# Designing a minibinder against antibiotic biosynthesis monooxygenase

The target is an antibiotic biosynthesis monooxygenase from Propionibacteriales.

Target sequence: MEQPVHLWHVIVTVGGETQCSSKLHDALRALQAERPFIHSVRYDEGRAELQYWEEAEEMVDAASLALRLWNEHRDSAGLPAWKVVGLEVVEQETWQSRHVITPLSQANVTPRRF

Starting binder: SLEEAAEKIADKFSEIAEQFGGDDPEMVDEEIEVFEDGVYVRLVFRDGDQDLSLKLDLSPEALERLQ

Co-folded model of the target and the binder:
């Protein structure tokens, strides 16, 4: 109770062996349906970006949770055995200052190609 | 100082890299950029044949908390 939590905008990038685009789209859509907190998914045949908000006390906590996201949800959604290859964590205030001309709320959308 | 903040960020991300990449990640690149409303930090860690790129954007308030 004594320590505040913050919101962090997180982008997790995963990648690996080339996949069929339509099968990948279907699996990513299933992931997003099971985990609706993921508000954006972009992909191509070898890479995907997942974006979401994470509550955490510190940036390292948000980063640690993000590194496990793919492995924790991969099997249930039929996702490939890709690995995390990138991670971006942005504090809420910084993110909002960068998107001052773009609405902060985004509608959940189906996975989109890059 | 900015150097002290950069060292703290690198130390924190080394801890994260150990959680992700196993026993012995090595930092092979470090970039810090200051802009009007925050600090961008990009670190690249090598663990065997794989690289992990970590990127942070911090508000001035968050950076002060690391000091």
């Amino acid at each position: 109770m004594e320590q505040p939590v913050h919101l962090w905008h997180v982008i997790v990038t995963v990648g690996g062996e080339t996949q069929c685009s339509s099968k990948l789209h279907d699996a990513l859509r299933a992931l997003q349906a099971e985990r609706p907190f993921i508000h954006s998914v972009r992909y191509d045949e070898g890479r995907a970006e997942l974006q979401y908000w994470e509550e955490a006390e510190e940036m390292v906590d948000a980063a640690s949770l993000a590194l496990r996201l793919w492995n924790e949800h991969r099997d249930s959604a039929g996702l490939p055995a890709w690995k995390v290859v990138g991670l971006e964590v942005v504090e809420q205030e910084t993110w909002q200052s960068r998107h001052v001309i773009t609405p902060l709320s985004q509608a959940n959308v189906t996975p989109r190609r890059f | 100082s900015l150097e002290e903040a950069a060292e703290k960020i690198a130390d924190k991300f080394s801890e994260i890299a150990e959680q992700f990449g196993g026993d012995d990640p090595e930092m092979v690149d470090e970039e810090i950029e200051v802009f009007e409303d925050g600090v961008y930090v990009r670190l690249v860690f090598r663990d065997g044949d794989q690289d992990l790129s970590l990127k942070l954007d911090l508000s001035p308030e968050a950076l002060e908390r690391l000091q």

Every structure and binding outcome here is a computed prediction, untested by experiment.

## The first helix and the third strand

Problem 1: Is the binder mutation pair F20Y and D37Q an upgrade for predicted binding?

Solution: No, it's a sideways move, so the starting binder remains the template, the best design so far. Y20 keeps phenylalanine's contacts with target L67 and V84 and adds a hydrogen bond to the V84 backbone, without evident benefit. Binder loop position 37 makes no lasting contact either way.

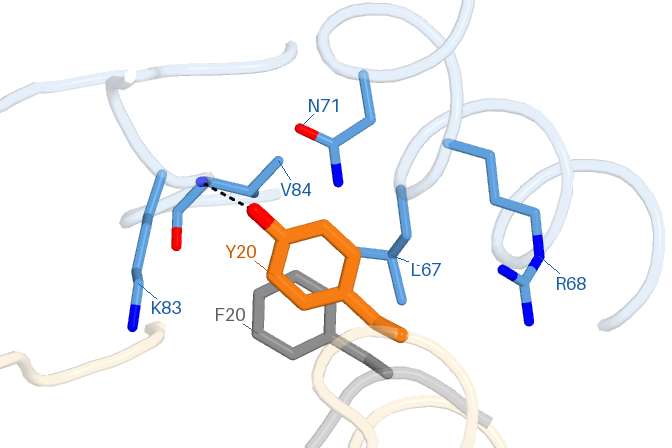
F20Y, with the old side chain gray, the new one orange, and target residues including L67 and V84 blue. Here and below, any dashes link polar atoms that lie close in one sampled model; the discussion ignores those that don't recur across predictions.

Problem 2: Do Q50D and L52N leave predicted affinity intact?

Solution: No, it drops. On the template's third strand, Q50 touches target K83, while L52 nestles against target L67, V84, V85 and G86. The mutant cannot be placed reliably. Polar asparagine may suit that greasy patch poorly, though either mutation could be responsible.

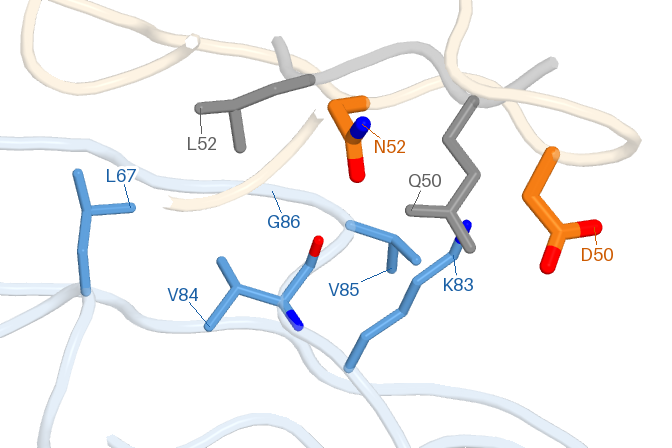
L52N and Q50D beside target L67 and K83 through G86.

Problem 3: Does S53V raise predicted binding?

Solution: It does, and it joins the template. This strand position keeps its backbone hydrogen bond with target L87 and adds one with V85, although binder Q50 leaves target K83. Valine favors extended backbones, which may steady the pairing of binder and target strands.

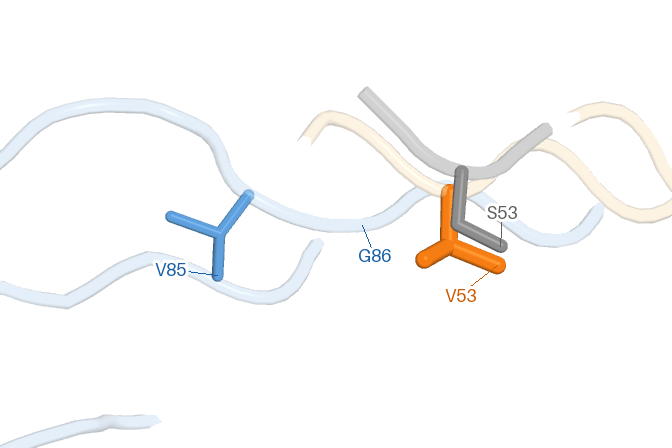
S53V beside target V85 and G86.

Problem 4: How do L54I and D57S change predicted affinity?

Solution: They probably raise it, and both carry forward. I54 rests against target L87, as leucine did. S57 keeps the backbone pairing with target V89 and E91 and trades a salt bridge to target R98 for a hydrogen bond. Removing a negative charge near target E88 may also help.

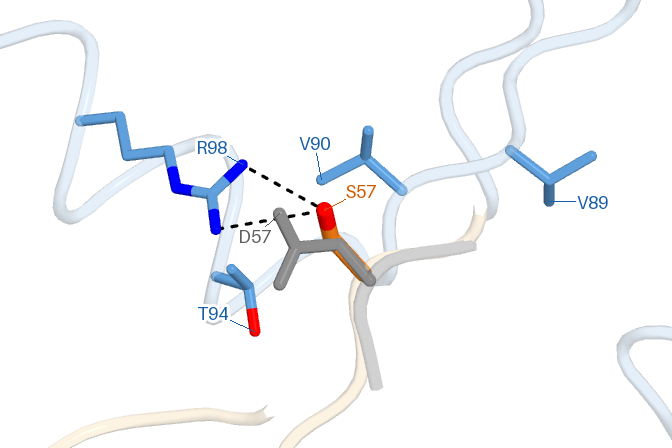
D57S among target V89, V90, T94 and R98.

## The target's helical face and acidic residues

Problem 5: Are I16L and K55R an upgrade over the template?

Solution: Yes, a predicted upgrade, and both are kept. On the binder's first helix, L16 retains target L67 and shifts from V60 toward A63 and S64. On the strand, R55 adds a salt bridge to target E88. This trial cannot divide the credit.

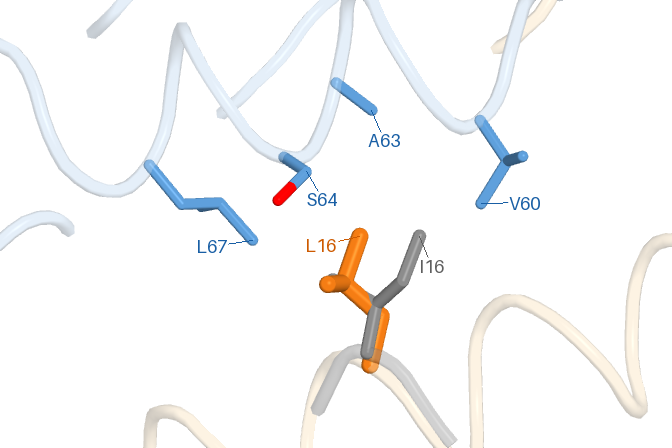
I16L facing target V60, A63, S64 and L67.

Problem 6: Does modelled affinity stay intact with L16F and R55D?

Solution: No, it drops sharply. F16 still lies against the target helix. D55 keeps its backbone bonds but replaces the salt bridge with a negative charge beside target E88. Repulsion is a plausible cause, perhaps compounded by phenylalanine's bulk.

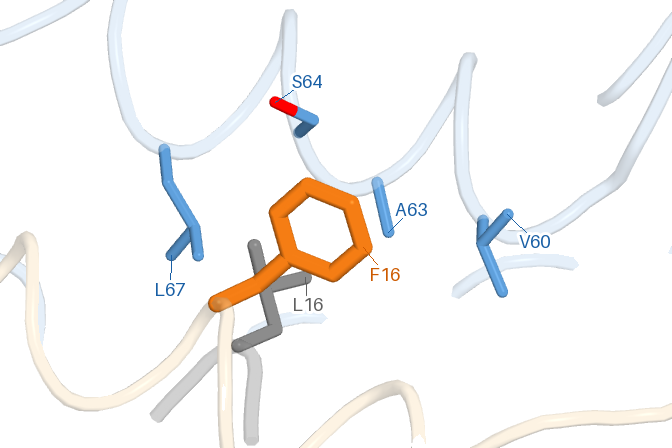
L16F with target V60, A63, S64 and L67.

Problem 7: Do L16W and R65K raise predicted binding?

Solution: They don't; they lower it. W16 touches target A63 and L67 and hydrogen-bonds to S64. On the binder's second helix, K65 loses arginine's salt bridge to target E91 and hydrogen bond to target H6. Positive charge alone may not be enough there.

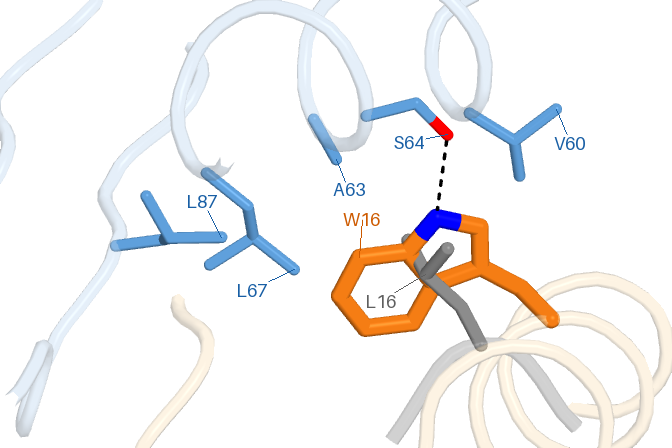
L16W near target A63, S64, L67 and L87.

Problem 8: How do V53D and S59V change computed affinity?

Solution: They probably lower it. D53 preserves the backbone pairing, though aspartate generally suits strands less well than valine. In the binder's loop, V59 has no hydroxyl, and the hydrogen bonds to target E91 give way to a backbone bond to target T94.

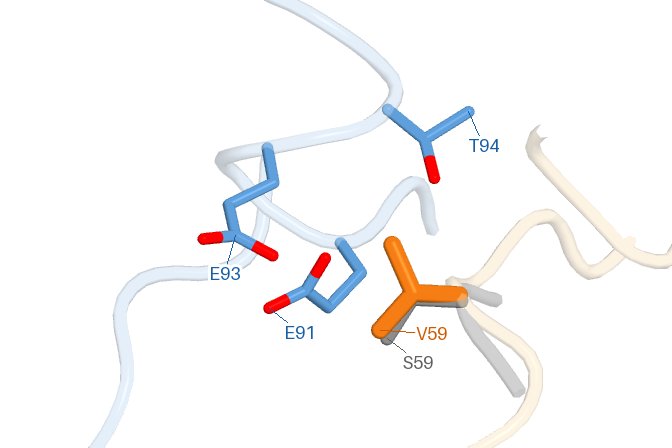
S59V near target E91, E93 and T94.

Problem 9: Are R55K and L58M an upgrade for predicted binding?

Solution: No, it's a sideways move, and the template stands. K55 still touches target E88 but loses the salt bridge, while M58 meets target M59 as leucine did. The bridge may be dispensable, unless methionine compensates for it.

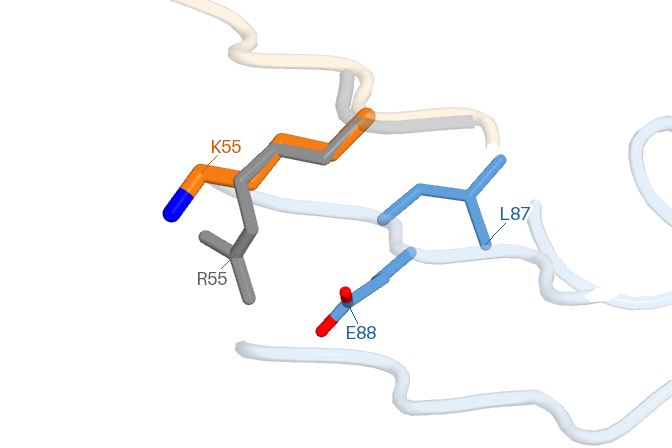
R55K beside target L87 and E88.

Problem 10: Do L16A and R65E leave expected affinity intact?

Solution: No, it falls steeply. Small A16 only grazes the target helix that leucine covered. E65 reverses the charge that paired with target E91 and holds no stable contact. Both losses probably matter.

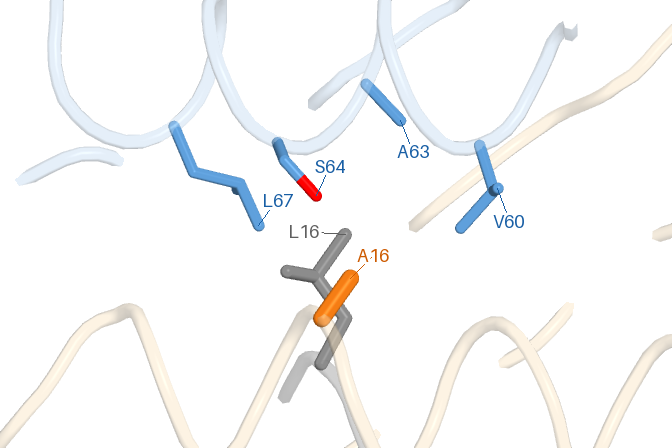
L16A opposite target V60, A63, S64 and L67.

## The paired strands and the adjoining loop

Problem 11: Does I54L raise predicted binding?

Solution: It doesn't; it lowers it. Both side chains touch target L87, so that contact doesn't explain the difference. This lone reversal supports a role for I54 in trial 4, perhaps through isoleucine's preference for strands.

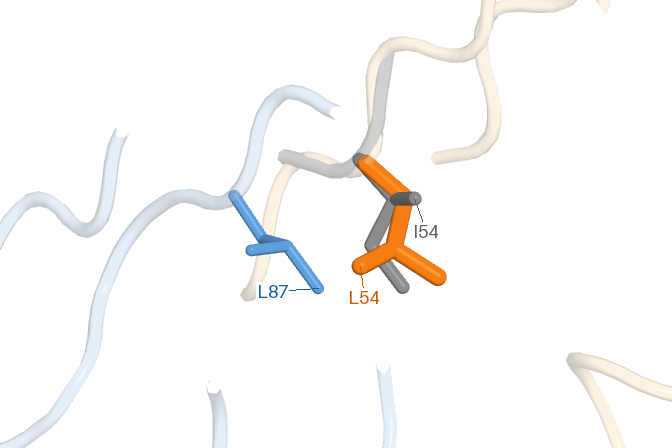
I54L next to target L87.

Problem 12: How do L52P and L58Y change modelled affinity?

Solution: They probably lower it greatly. Template L52 contacts target V84 through G86 and L58 contacts target M59, but the mutant has no dependable placement. Proline lacks a backbone NH and may distort the strand, while tyrosine could crowd its neighbors.

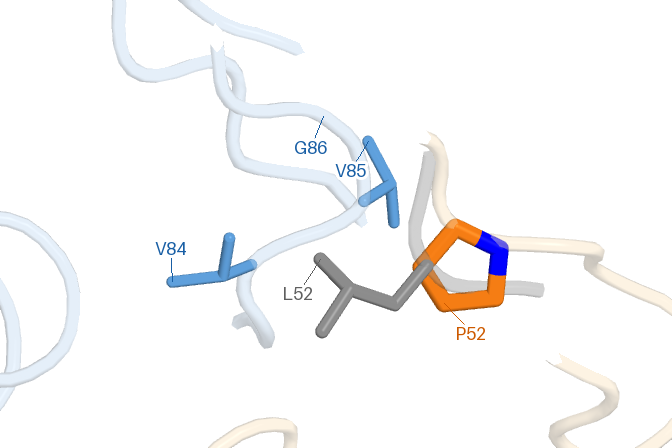
L52P alongside target V84, V85 and G86.

Problem 13: Are G21F and S59T an upgrade over the template?

Solution: Yes, a predicted upgrade, and both carry forward. T59 retains serine's hydrogen bonds to target E91 and also presses against it, plausibly through the added methyl group. Binder position 21, on the first helix, has no persistent target contact before or after, though it could contribute indirectly.

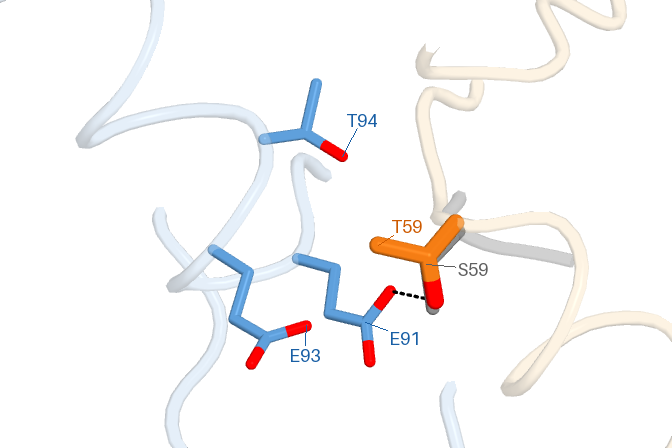
S59T with target E91, E93 and T94.

## The helices flanking the strand

Problem 14: Do F20I and R65Q leave predicted affinity intact?

Solution: No, it drops. I20 keeps target L67 but no longer reaches V84 as the aromatic ring did. Neutral Q65 gives up the salt bridge to target E91. Either loss could explain the decline.

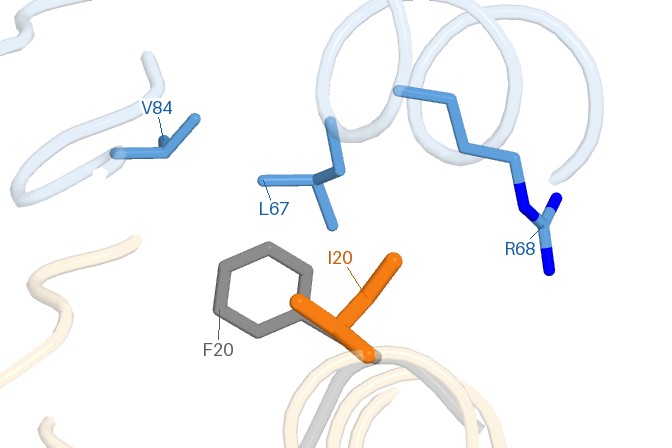
F20I near target L67, R68 and V84.

Problem 15: Do L16W and S57L raise computed binding?

Solution: They don't; they lower it substantially. W16 stays against the target helix and hydrogen-bonds to its S64. L57 touches target V90, T94 and R98 but loses serine's hydrogen bond to R98 and backbone pairing with target V89 and E91. Its bulk may pry the strands apart.

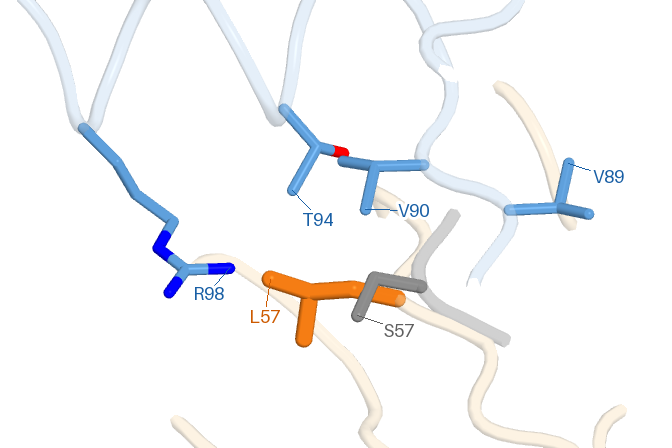
S57L among target V89, V90, T94 and R98.

Problem 16: How do L16Q and L66M change predicted affinity?

Solution: They probably lower it by a wide margin. Where leucine spans target V60, A63, S64 and L67, polar Q16 keeps only V60. On the binder's second helix, position 66 goes from brushing target E58 to contacting M59, apparently too little to compensate.

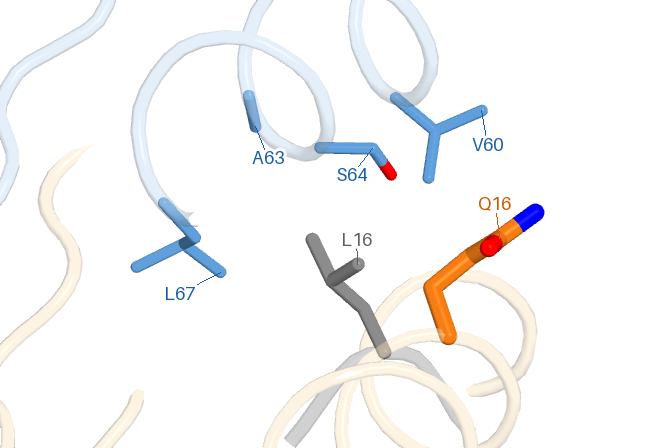
L16Q facing target V60, A63, S64 and L67.

## The whole interface

The best design comes from trial 13 and carries I16L, G21F, S53V, L54I, K55R, D57S and S59T. It is predicted to be far better than the starting binder, with a confidently modelled interface.

Final binder: SLEEAAEKIADKFSELAEQFFGDDPEMVDEEIEVFEDGVYVRLVFRDGDQDLVIRLSLTPEALERLQ

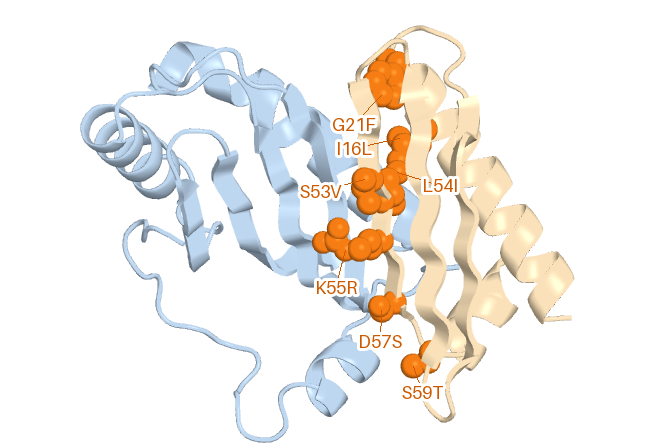
The final complex, with the target pale blue, the binder pale orange, and side chains that differ from the start as orange spheres.

The predictions favor a binder strand whose backbone pairs with target V85, L87, V89 and E91. Beta-branched V53 and I54 suit this strand, and each is supported by a single-mutation trial. The other preferences are less certain because they rest on contacts and paired mutations.

Hydrophobic side chains carry the neighboring surface. Binder L16 fits the target helix, F20 and L52 cover target L67 and V84, and F13, L56 and L58 gather around target M59.

The target's charged residues appear to want polar partners: a positive side chain at binder position 55 for E88, serine at 57 for R98, and threonine or serine at 59 plus arginine at 65 for E91.

The predictions disfavor designs with acids at binder positions 53, 55 or 65, asparagine or proline at 52, or greasy replacements for the hydroxyls at 57 and 59. They also argue against aromatic, tiny or polar substitutes for L16.